Target, the aldehyde-activating protein from Gammaproteobacteria: MNYSSTCSCGKVAIKISLPKNIEEYEPRACDCDFCMARSLSYLSDSNGQLKVYHSSELEPFKQGSEQASFWQCSSCHDLVVVTCEIDNHTKGAINARMFEKQYNLKPAVSVSPKTLAPEEKLNRWNTVWLKVEFCD

Starting design, a 65-residue minibinder: NSKLRRRQRRLGRILSRLYQEAVKEYDFSENDKLTIRRQMRAIVADPSPDSERKFRKVIRFMAEN

This is the structural model for those sequences.
Amino acid sequence: MNYSSTCSCGKVAIKISLPKNIEEYEPRACDCDFCMARSLSYLSDSNGQLKVYHSSELEPFKQGSEQASFWQCSSCHDLVVVTCEIDNHTKGAINARMFEKQYNLKPAVSVSPKTLAPEEKLNRWNTVWLKVEFCD
Amino acid sequence: NSKLRRRQRRLGRILSRLYQEAVKEYDFSENDKLTIRRQMRAIVADPSPDSERKFRKVIRFMAEN
């Protein structure tokens, strides 16, 4: 199933391919201070794919252990996607807020990735995150 | 600024025509059409010499993905 959306100002577009209906997923809310302060939650599926268009309009930053990159729109500062490089592939999770106006998403469930060792985080992300392609 | 507003109006007309041609050519979902229109408005808001080319790339991205 294919879905598309944009950041709030419309400059960044995404297209996501999911094997299930988007409303069947439980968004995952990280319990770190940064994600809780912004009420962030994420969607992913290891059998899905995310393409991000106008990637030059995104700016990356790091938080916590700095293993993942957070990508926000440079104009409206919406968080779009979080990514990590695994074995020369980009894997990531989409901010669930990208779809909350269009769909009745399930309530987010709390997760604690900060309790995992760095290698355990990478293995988890590889098994649950989307393939990500940045396009210009 | 009246010069900027004239550029935006002219660009808006051009991109709307391209959009109408694209929706005749491709079978976009309603969700994709919404995404394309949001992209069109963002491009119109900040005109440049590349604006039409940028919008044609949006259409290609949405049609191919």

The site lay mostly on the target's strands. On binder helix 2, N31, D32 and T35 hydrogen-bonded to target S4, while R38, Q39 and A42 reached toward target T6 and the G10/K11 loop. Binder helix 3 and the tail covered target K15, K51 and Y53.

All structures and binding changes here were predicted computationally, not observed. Each mutant was built on and compared with the incumbent, the best design up to that point.

## Mutant 1

D32→R + D46→W + N65→D altered both a salt bridge and a hydrogen bond to target K15, from D32 and N65 respectively. D46 had no steady contact. Predicted affinity fell sharply, and no reliable binding pose emerged. Reversing a charge beside target K15 was a plausible cause, though it was not isolated.

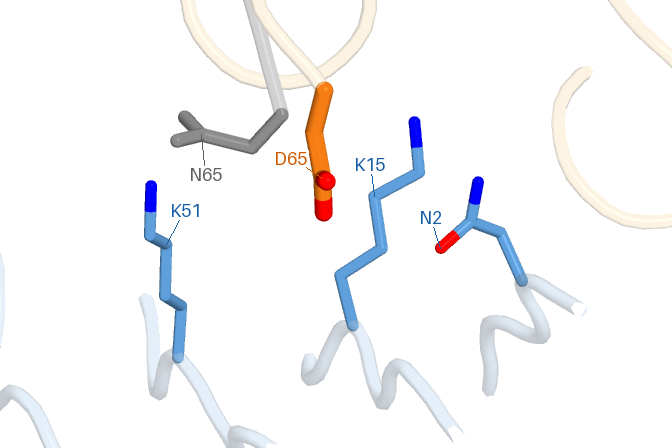
N65→D laid onto the earlier pose near target N2, K15 and K51, with the old side chain gray, the new one orange and target residues blue. In every panel, a dashed line is a polar contact in that particular model; the text goes by what most predictions agree on, which may be fewer bonds.

## Mutant 2

In Q39→M + K57→S + V58→F, the old glutamine had hydrogen-bonded to target G10, K11 and H54. K57 had grazed target Y53, and V58 had rested on it. This was a far better predicted binder and became the incumbent.

F58 lay against target A13 and Y53, and both its backbone and S57 hydrogen-bonded to that tyrosine. Binder F61 also reached target C135, while M39 made only light contacts. A closer fit around target Y53 probably outweighed the lost glutamine bonds, but no single substitution could be credited.

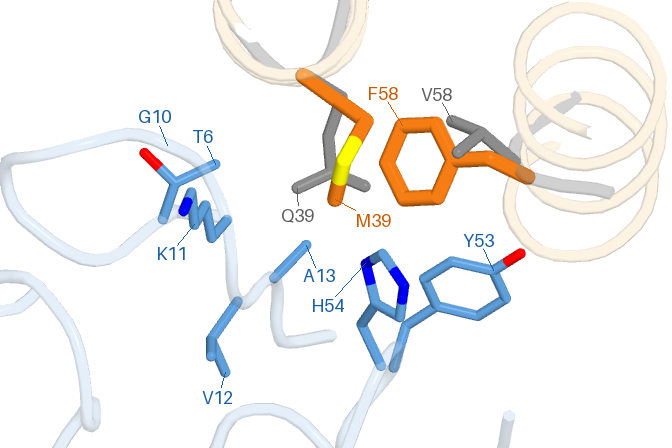
Q39→M and V58→F with target G10, K11, A13, Y53 and H54.

## Mutant 3

S57→K + F58→V + F61→M changed the residues around target Y53, of which F61 also touched target K15, K51 and C135. The mutant was predicted to bind worse. V58 only brushed target H54, M61 kept just target Y53, and K57 bonded to the backbone of target D136. Losing both rings likely left the strands less well covered.

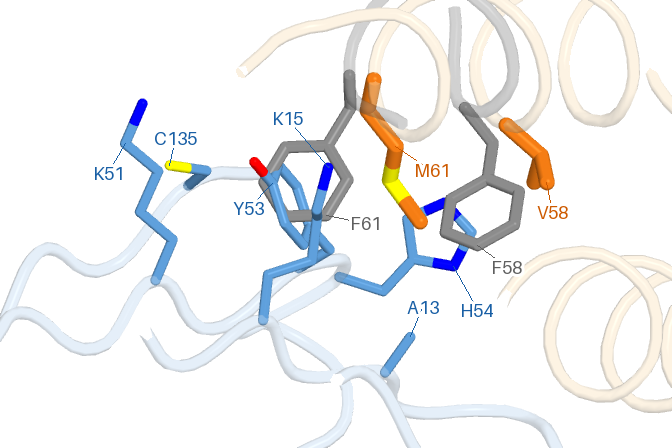
F61→M and F58→V with target A13, K15, K51, Y53 and C135.

## Mutant 4

Before K54→Y + S57→A + M62→L, K54 had skimmed target Y53, S57 had hydrogen-bonded to it, and M62 had leaned on target K15. A much weaker binder was expected. Y54 met target H54, and L62 kept only the backbone bond to target K15. Neither A57 nor F58 hydrogen-bonded to target Y53, which may have contributed.

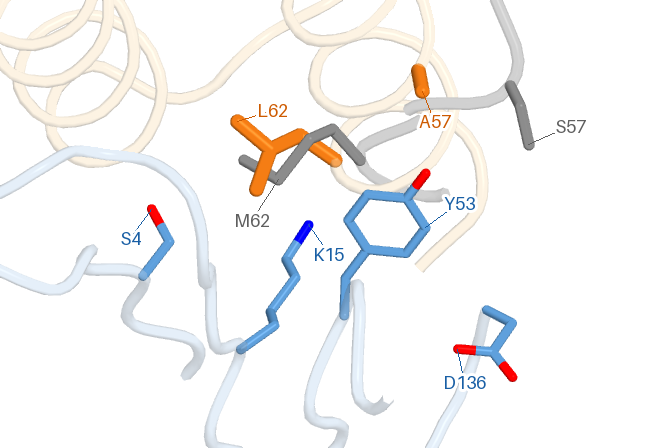
M62→L and S57→A with target K15 and Y53.

## Mutant 5

N31→Y + F61→Y replaced a hydrogen-bond partner of target S4 and added a hydroxyl to the ring lying among target K15, K51, Y53 and C135. The result was a far poorer predicted binder. It could not be placed with confidence, so contacts offered no explanation.

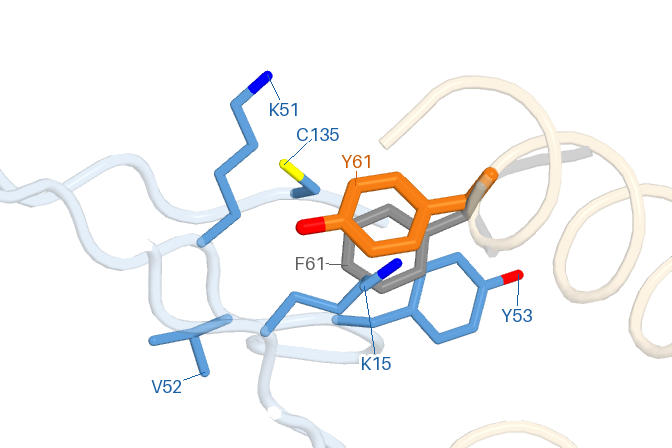
F61→Y laid onto the earlier pose near target K15, K51, Y53 and C135.

## Mutant 6

T35→E + R38→Y + F58→S involved both contacting helices. T35 had touched target S4 and S5, R38 target T6 and C7, and F58 target A13 and Y53. Predicted affinity dropped steeply, with no dependable pose. A charge at the close-fitting position 35 or the missing ring at 58 could each have been costly.

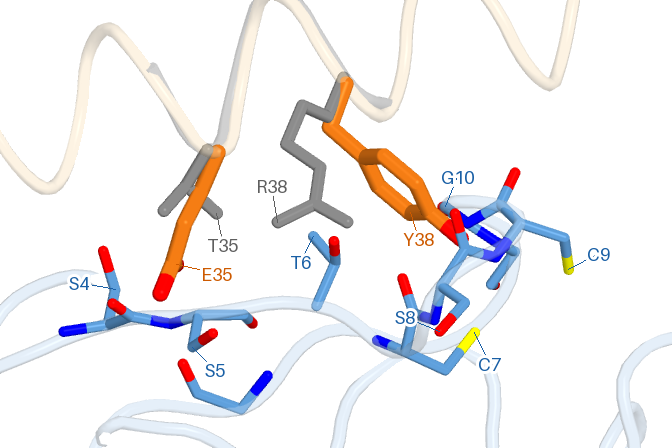
T35→E and R38→Y laid onto the earlier pose near target S4, S5, T6 and C7.

## Mutant 7

T35→L + M62→Y put larger side chains where T35 had hydrogen-bonded to target S4 and M62 had lain against target K15. This mutant was predicted to bind far worse, and its placement was uncertain. Crowding at either position was one possible reason.

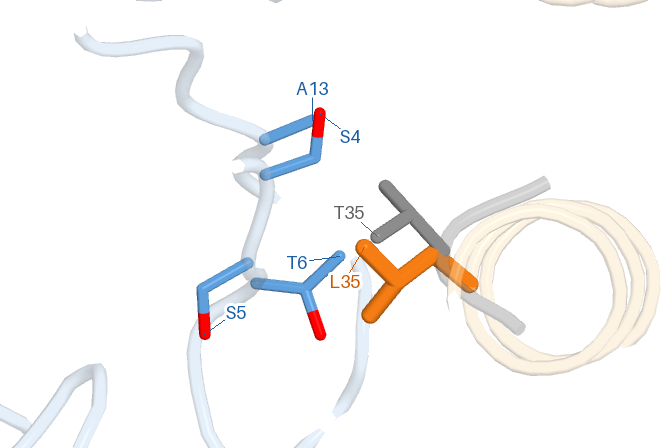
T35→L with target S4, S5, T6 and A13.

## Mutant 8

N31→S + S57→F + N65→D exchanged hydrogen-bonding residues: N31 had engaged target S4, S57 target Y53, and N65 target K15 and K51. Predicted affinity fell a long way. S31 bonded to target Q102, F57 lay on target Y53 and D136, and D65 hardly reached target K51. Binder D32 also lost its salt bridge, suggesting a widespread loosening of polar contacts.

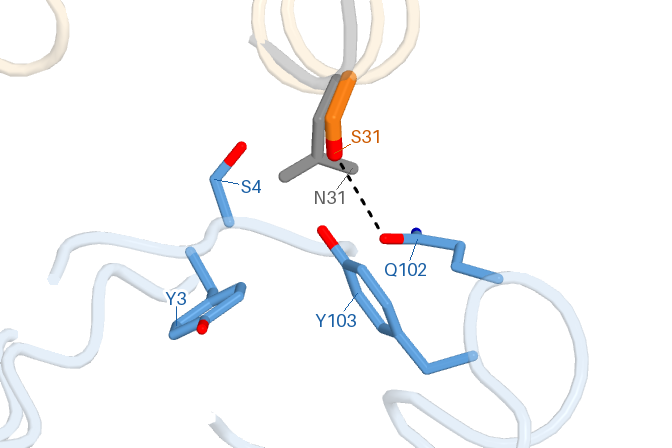
N31→S with target Y3, S4, Q102 and Y103.

## Mutant 9

In M39→I + S57→K, the methionine had sat loosely along target G10 to A13, and the serine had bonded to target Y53. The pair made a much poorer predicted binder. I39 contacted target T6 and G10, and K57 lay on target Y53, which lost its hydrogen bonds to binder positions 57 and 58. Either substitution might have nudged helix 3 out of position.

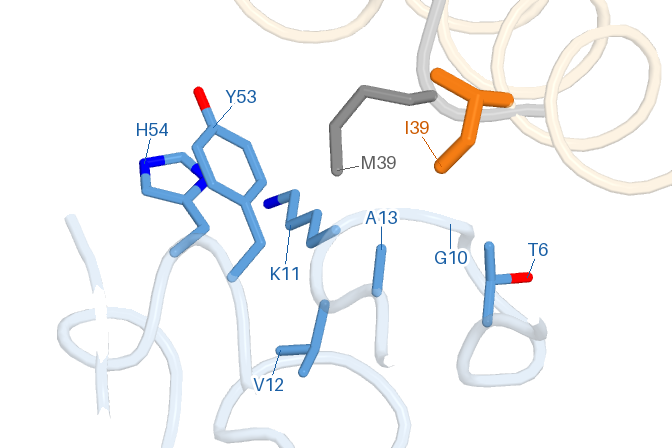
M39→I with target T6, G10, K11 and A13.

## Mutant 10

D46→L + K54→Y replaced residues that only grazed target K11 and Y53, respectively. The mutant was expected to be a far weaker binder. L46 had no steady partner, while Y54 hydrogen-bonded to target K11 and H54. Binder R38 and A42 lost packing against target T6 and K11, as in the earlier mutant carrying Y54. The tyrosine may have displaced helix 2, though the contacts did not explain so large a drop.

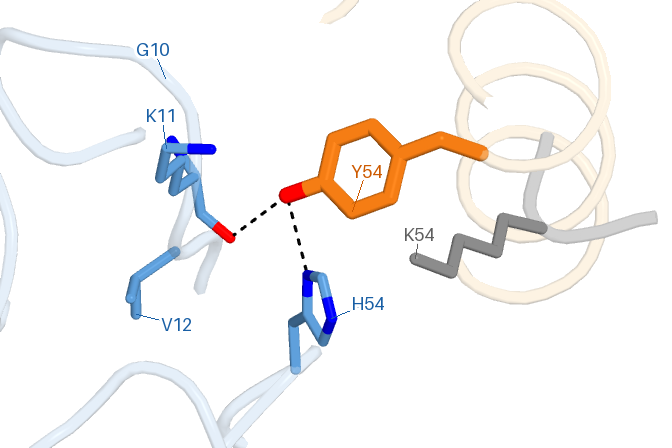
K54→Y with target G10, K11, V12 and H54.

## Mutant 11

S57→M + F61→S + N65→Q changed residues that together held target Y53, K15, K51 and C135. Predicted affinity fell. M57 had no lasting contact, S61 engaged only target Y53, and Q65 bonded to target N2. Serine was probably too small to span the surface that phenylalanine had covered.

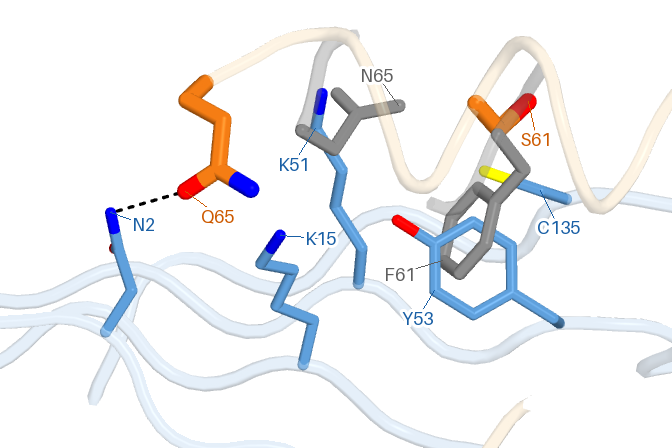
F61→S and N65→Q with target N2, K15, K51, Y53 and C135.

## Mutant 12

S57→E + F61→Y altered the serine bonded to target Y53 and the ring reaching from there to target K15, K51 and C135. It was a poorer predicted binder. Y61 hydrogen-bonded to the backbone of target K15 and K51, but E57 scarcely met target Y53, and binder D32 lost its salt bridge. The new bonds apparently did not repay those lost.

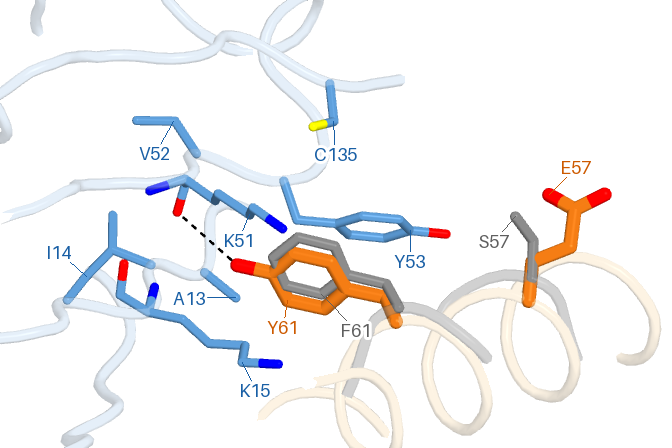
F61→Y and S57→E with target K15, K51, Y53 and C135.

## Mutant 13

For A42→P + F58→P + N65→L, the old partners were target G10 and K11, A13 and Y53, and K15 and K51, in that order. The mutant was predicted to bind worse. P42 kept its loop contacts, P58 touched only target Y53, and L65 met both lysines without hydrogen bonds. Proline may also have strained the helices.

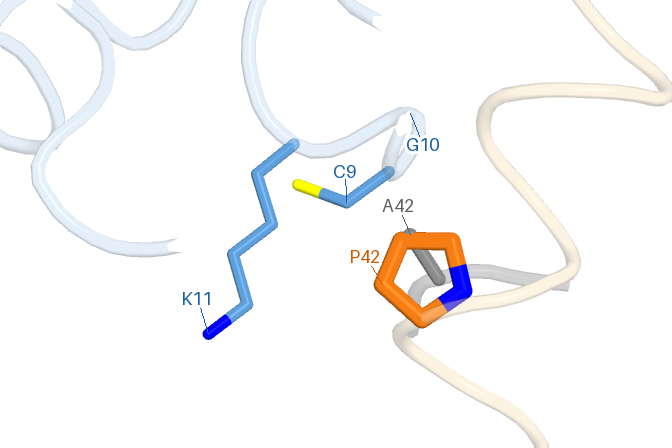
A42→P with target C9, G10 and K11.

## Mutant 14

T35→H + M39→Q replaced the threonine against target S4 and S5 and restored the original glutamine beside target G10 and K11. A far weaker binder was predicted, without a trustworthy pose. Since glutamine had been accommodated in the starting design, the bulky histidine was the likelier reason the pose was lost.

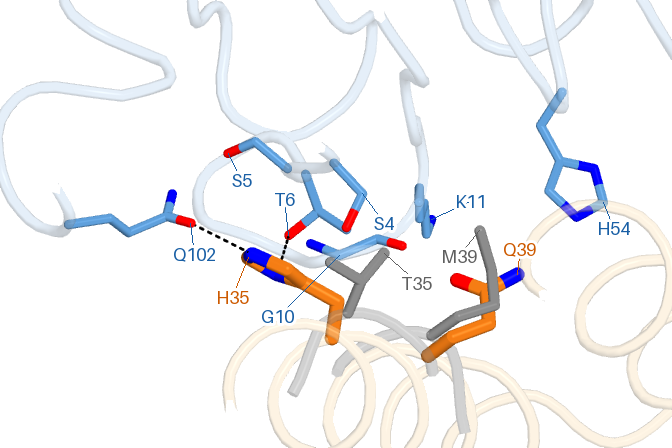
T35→H and M39→Q with target S4, S5, G10, K11 and H54.

## Mutant 15

In R38→K + A45→R, the old arginine had hydrogen-bonded to target T6 and C7, while A45 had no steady contact. Predicted affinity rose, and this mutant became the incumbent. R45 hydrogen-bonded to the backbone of target C9, whereas K38 only skimmed target T6, G10 and Q102. Extending helix 2's reach along the target loop plausibly helped, although the substitutions were never separated.

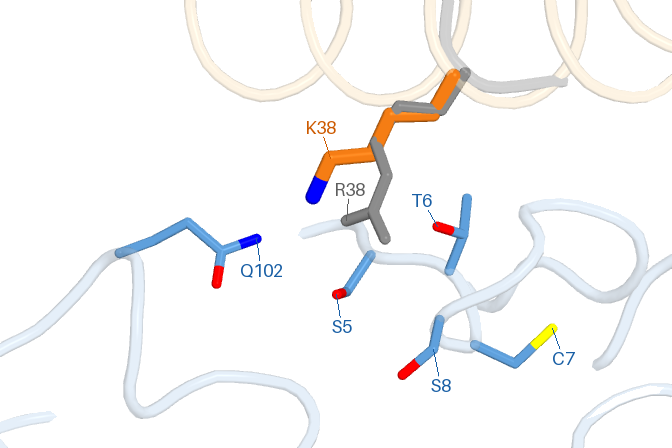
R38→K with target T6, C7, S8 and Q102.

## Mutant 16

D32→N + L34→Y + A42→D changed the salt-bridge partner of target K15, a leucine just reaching target Q102, and the alanine against target G10 and K11. The mutant was predicted to bind much worse and had no convincing pose. Neutralizing position 32 and pressing a carboxylate against the loop were both plausible penalties.

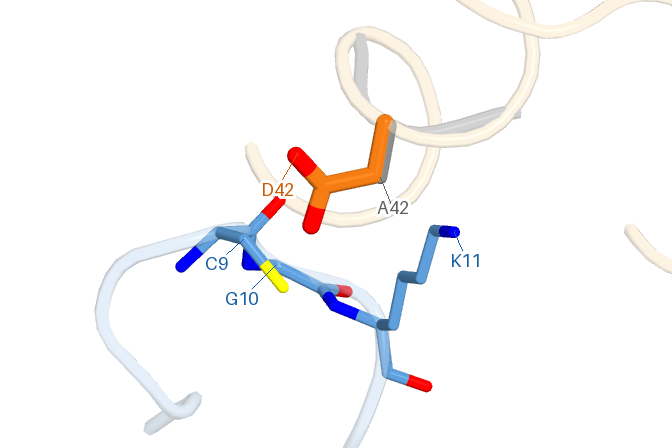
A42→D laid onto the earlier pose near target C9, G10 and K11.

## Mutant 17

Before L34→R + T35→V, L34 had brushed target Q102 and T35 had hydrogen-bonded to target S4. Predicted affinity was essentially unchanged, so the incumbent stayed. R34 found no steady partner, and V35 nestled against target S4, S5 and T6 without hydrogen bonds. Valine resembles threonine in shape, unlike the glutamate, leucine and histidine tried earlier, so size seemed to matter more than the hydroxyl.

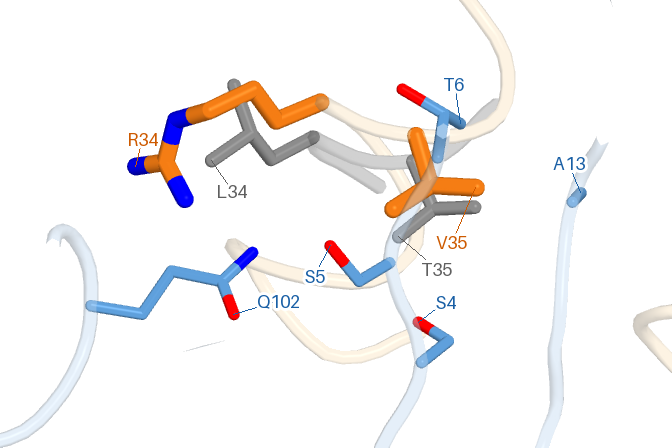
T35→V and L34→R with target S4, S5, T6 and Q102.

## Mutant 18

N31→K + A42→V + K54→I replaced residues that had, in turn, bonded to target S4, rested on target G10 and K11, and grazed target Y53. This was a poorer predicted binder, and it sat differently. K31 met target N2, V42 target K101 and Q102, and I54 target C9. The original arrangement may not have accommodated the larger residues at 31 or 42.

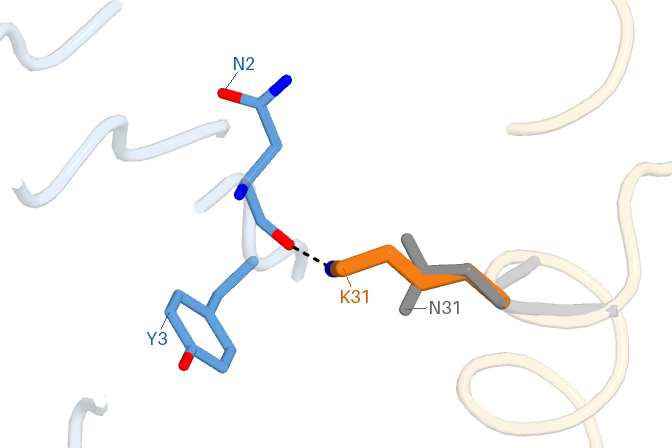
N31→K near target N2 and Y3, with the old binder laid onto the new pose.

## Mutant 19

R9→K + L34→R changed a helix 1 residue with no steady target contact and the leucine bordering target Q102. The mutant was predicted to bind about as well and was not kept. Neither new side chain held the target, consistent with peripheral positions, and polar contacts gained and lost elsewhere seemed to balance.

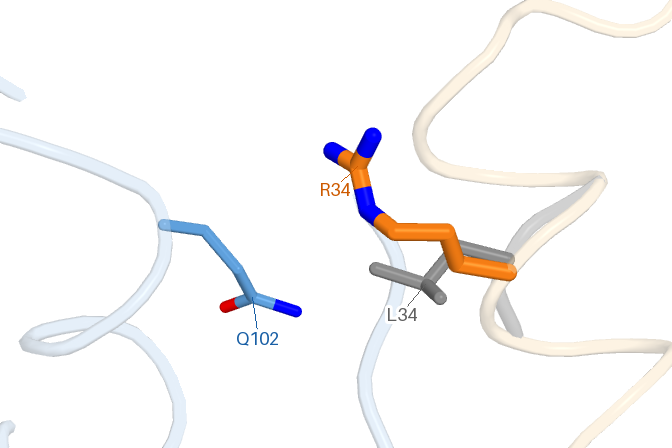
L34→R with target Q102.

## The final design and its lessons

The best design was mutant 15, carrying R38→K + Q39→M + A45→R + K57→S + V58→F. It was a far better predicted binder than the start, with a confidently modelled interface.

Final sequence: NSKLRRRQRRLGRILSRLYQEAVKEYDFSENDKLTIRKMMRAIVRDPSPDSERKFRSFIRFMAEN

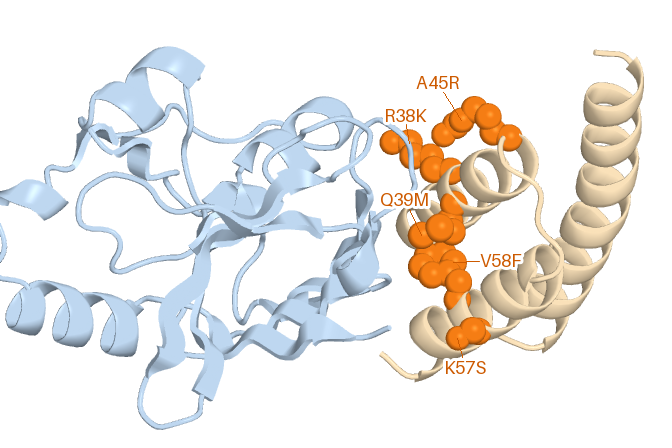
The whole final complex, with the target pale blue, the binder pale orange and side chains that differ from the start as orange spheres.

On binder helix 3, the predictions favored phenylalanines at 58 and 61, covering target A13, Y53, K15 and K51, with a small hydrogen-bonding serine at 57 beside target Y53. Binder M62 and N65 completed the contacts with those lysines.

On binder helix 2, they favored N31 and an acidic D32 facing target S4 and K15, and a compact threonine or valine at 35. Along the target's C9 to K11 loop, the preferred binder combination was K38, a flexible M39, a small A42 and a long R45 able to reach the backbone. Binder positions 9 and 34 tolerated the basic residues tried there.

Because every mutant combined substitutions, these preferences remained inferences. Within that limit, the predictions argued against larger residues at binder positions 35 or 42, removing the charge at 32, tyrosine at 54 or 61, and replacing S57 or either phenylalanine, even when the change brought new hydrogen bonds.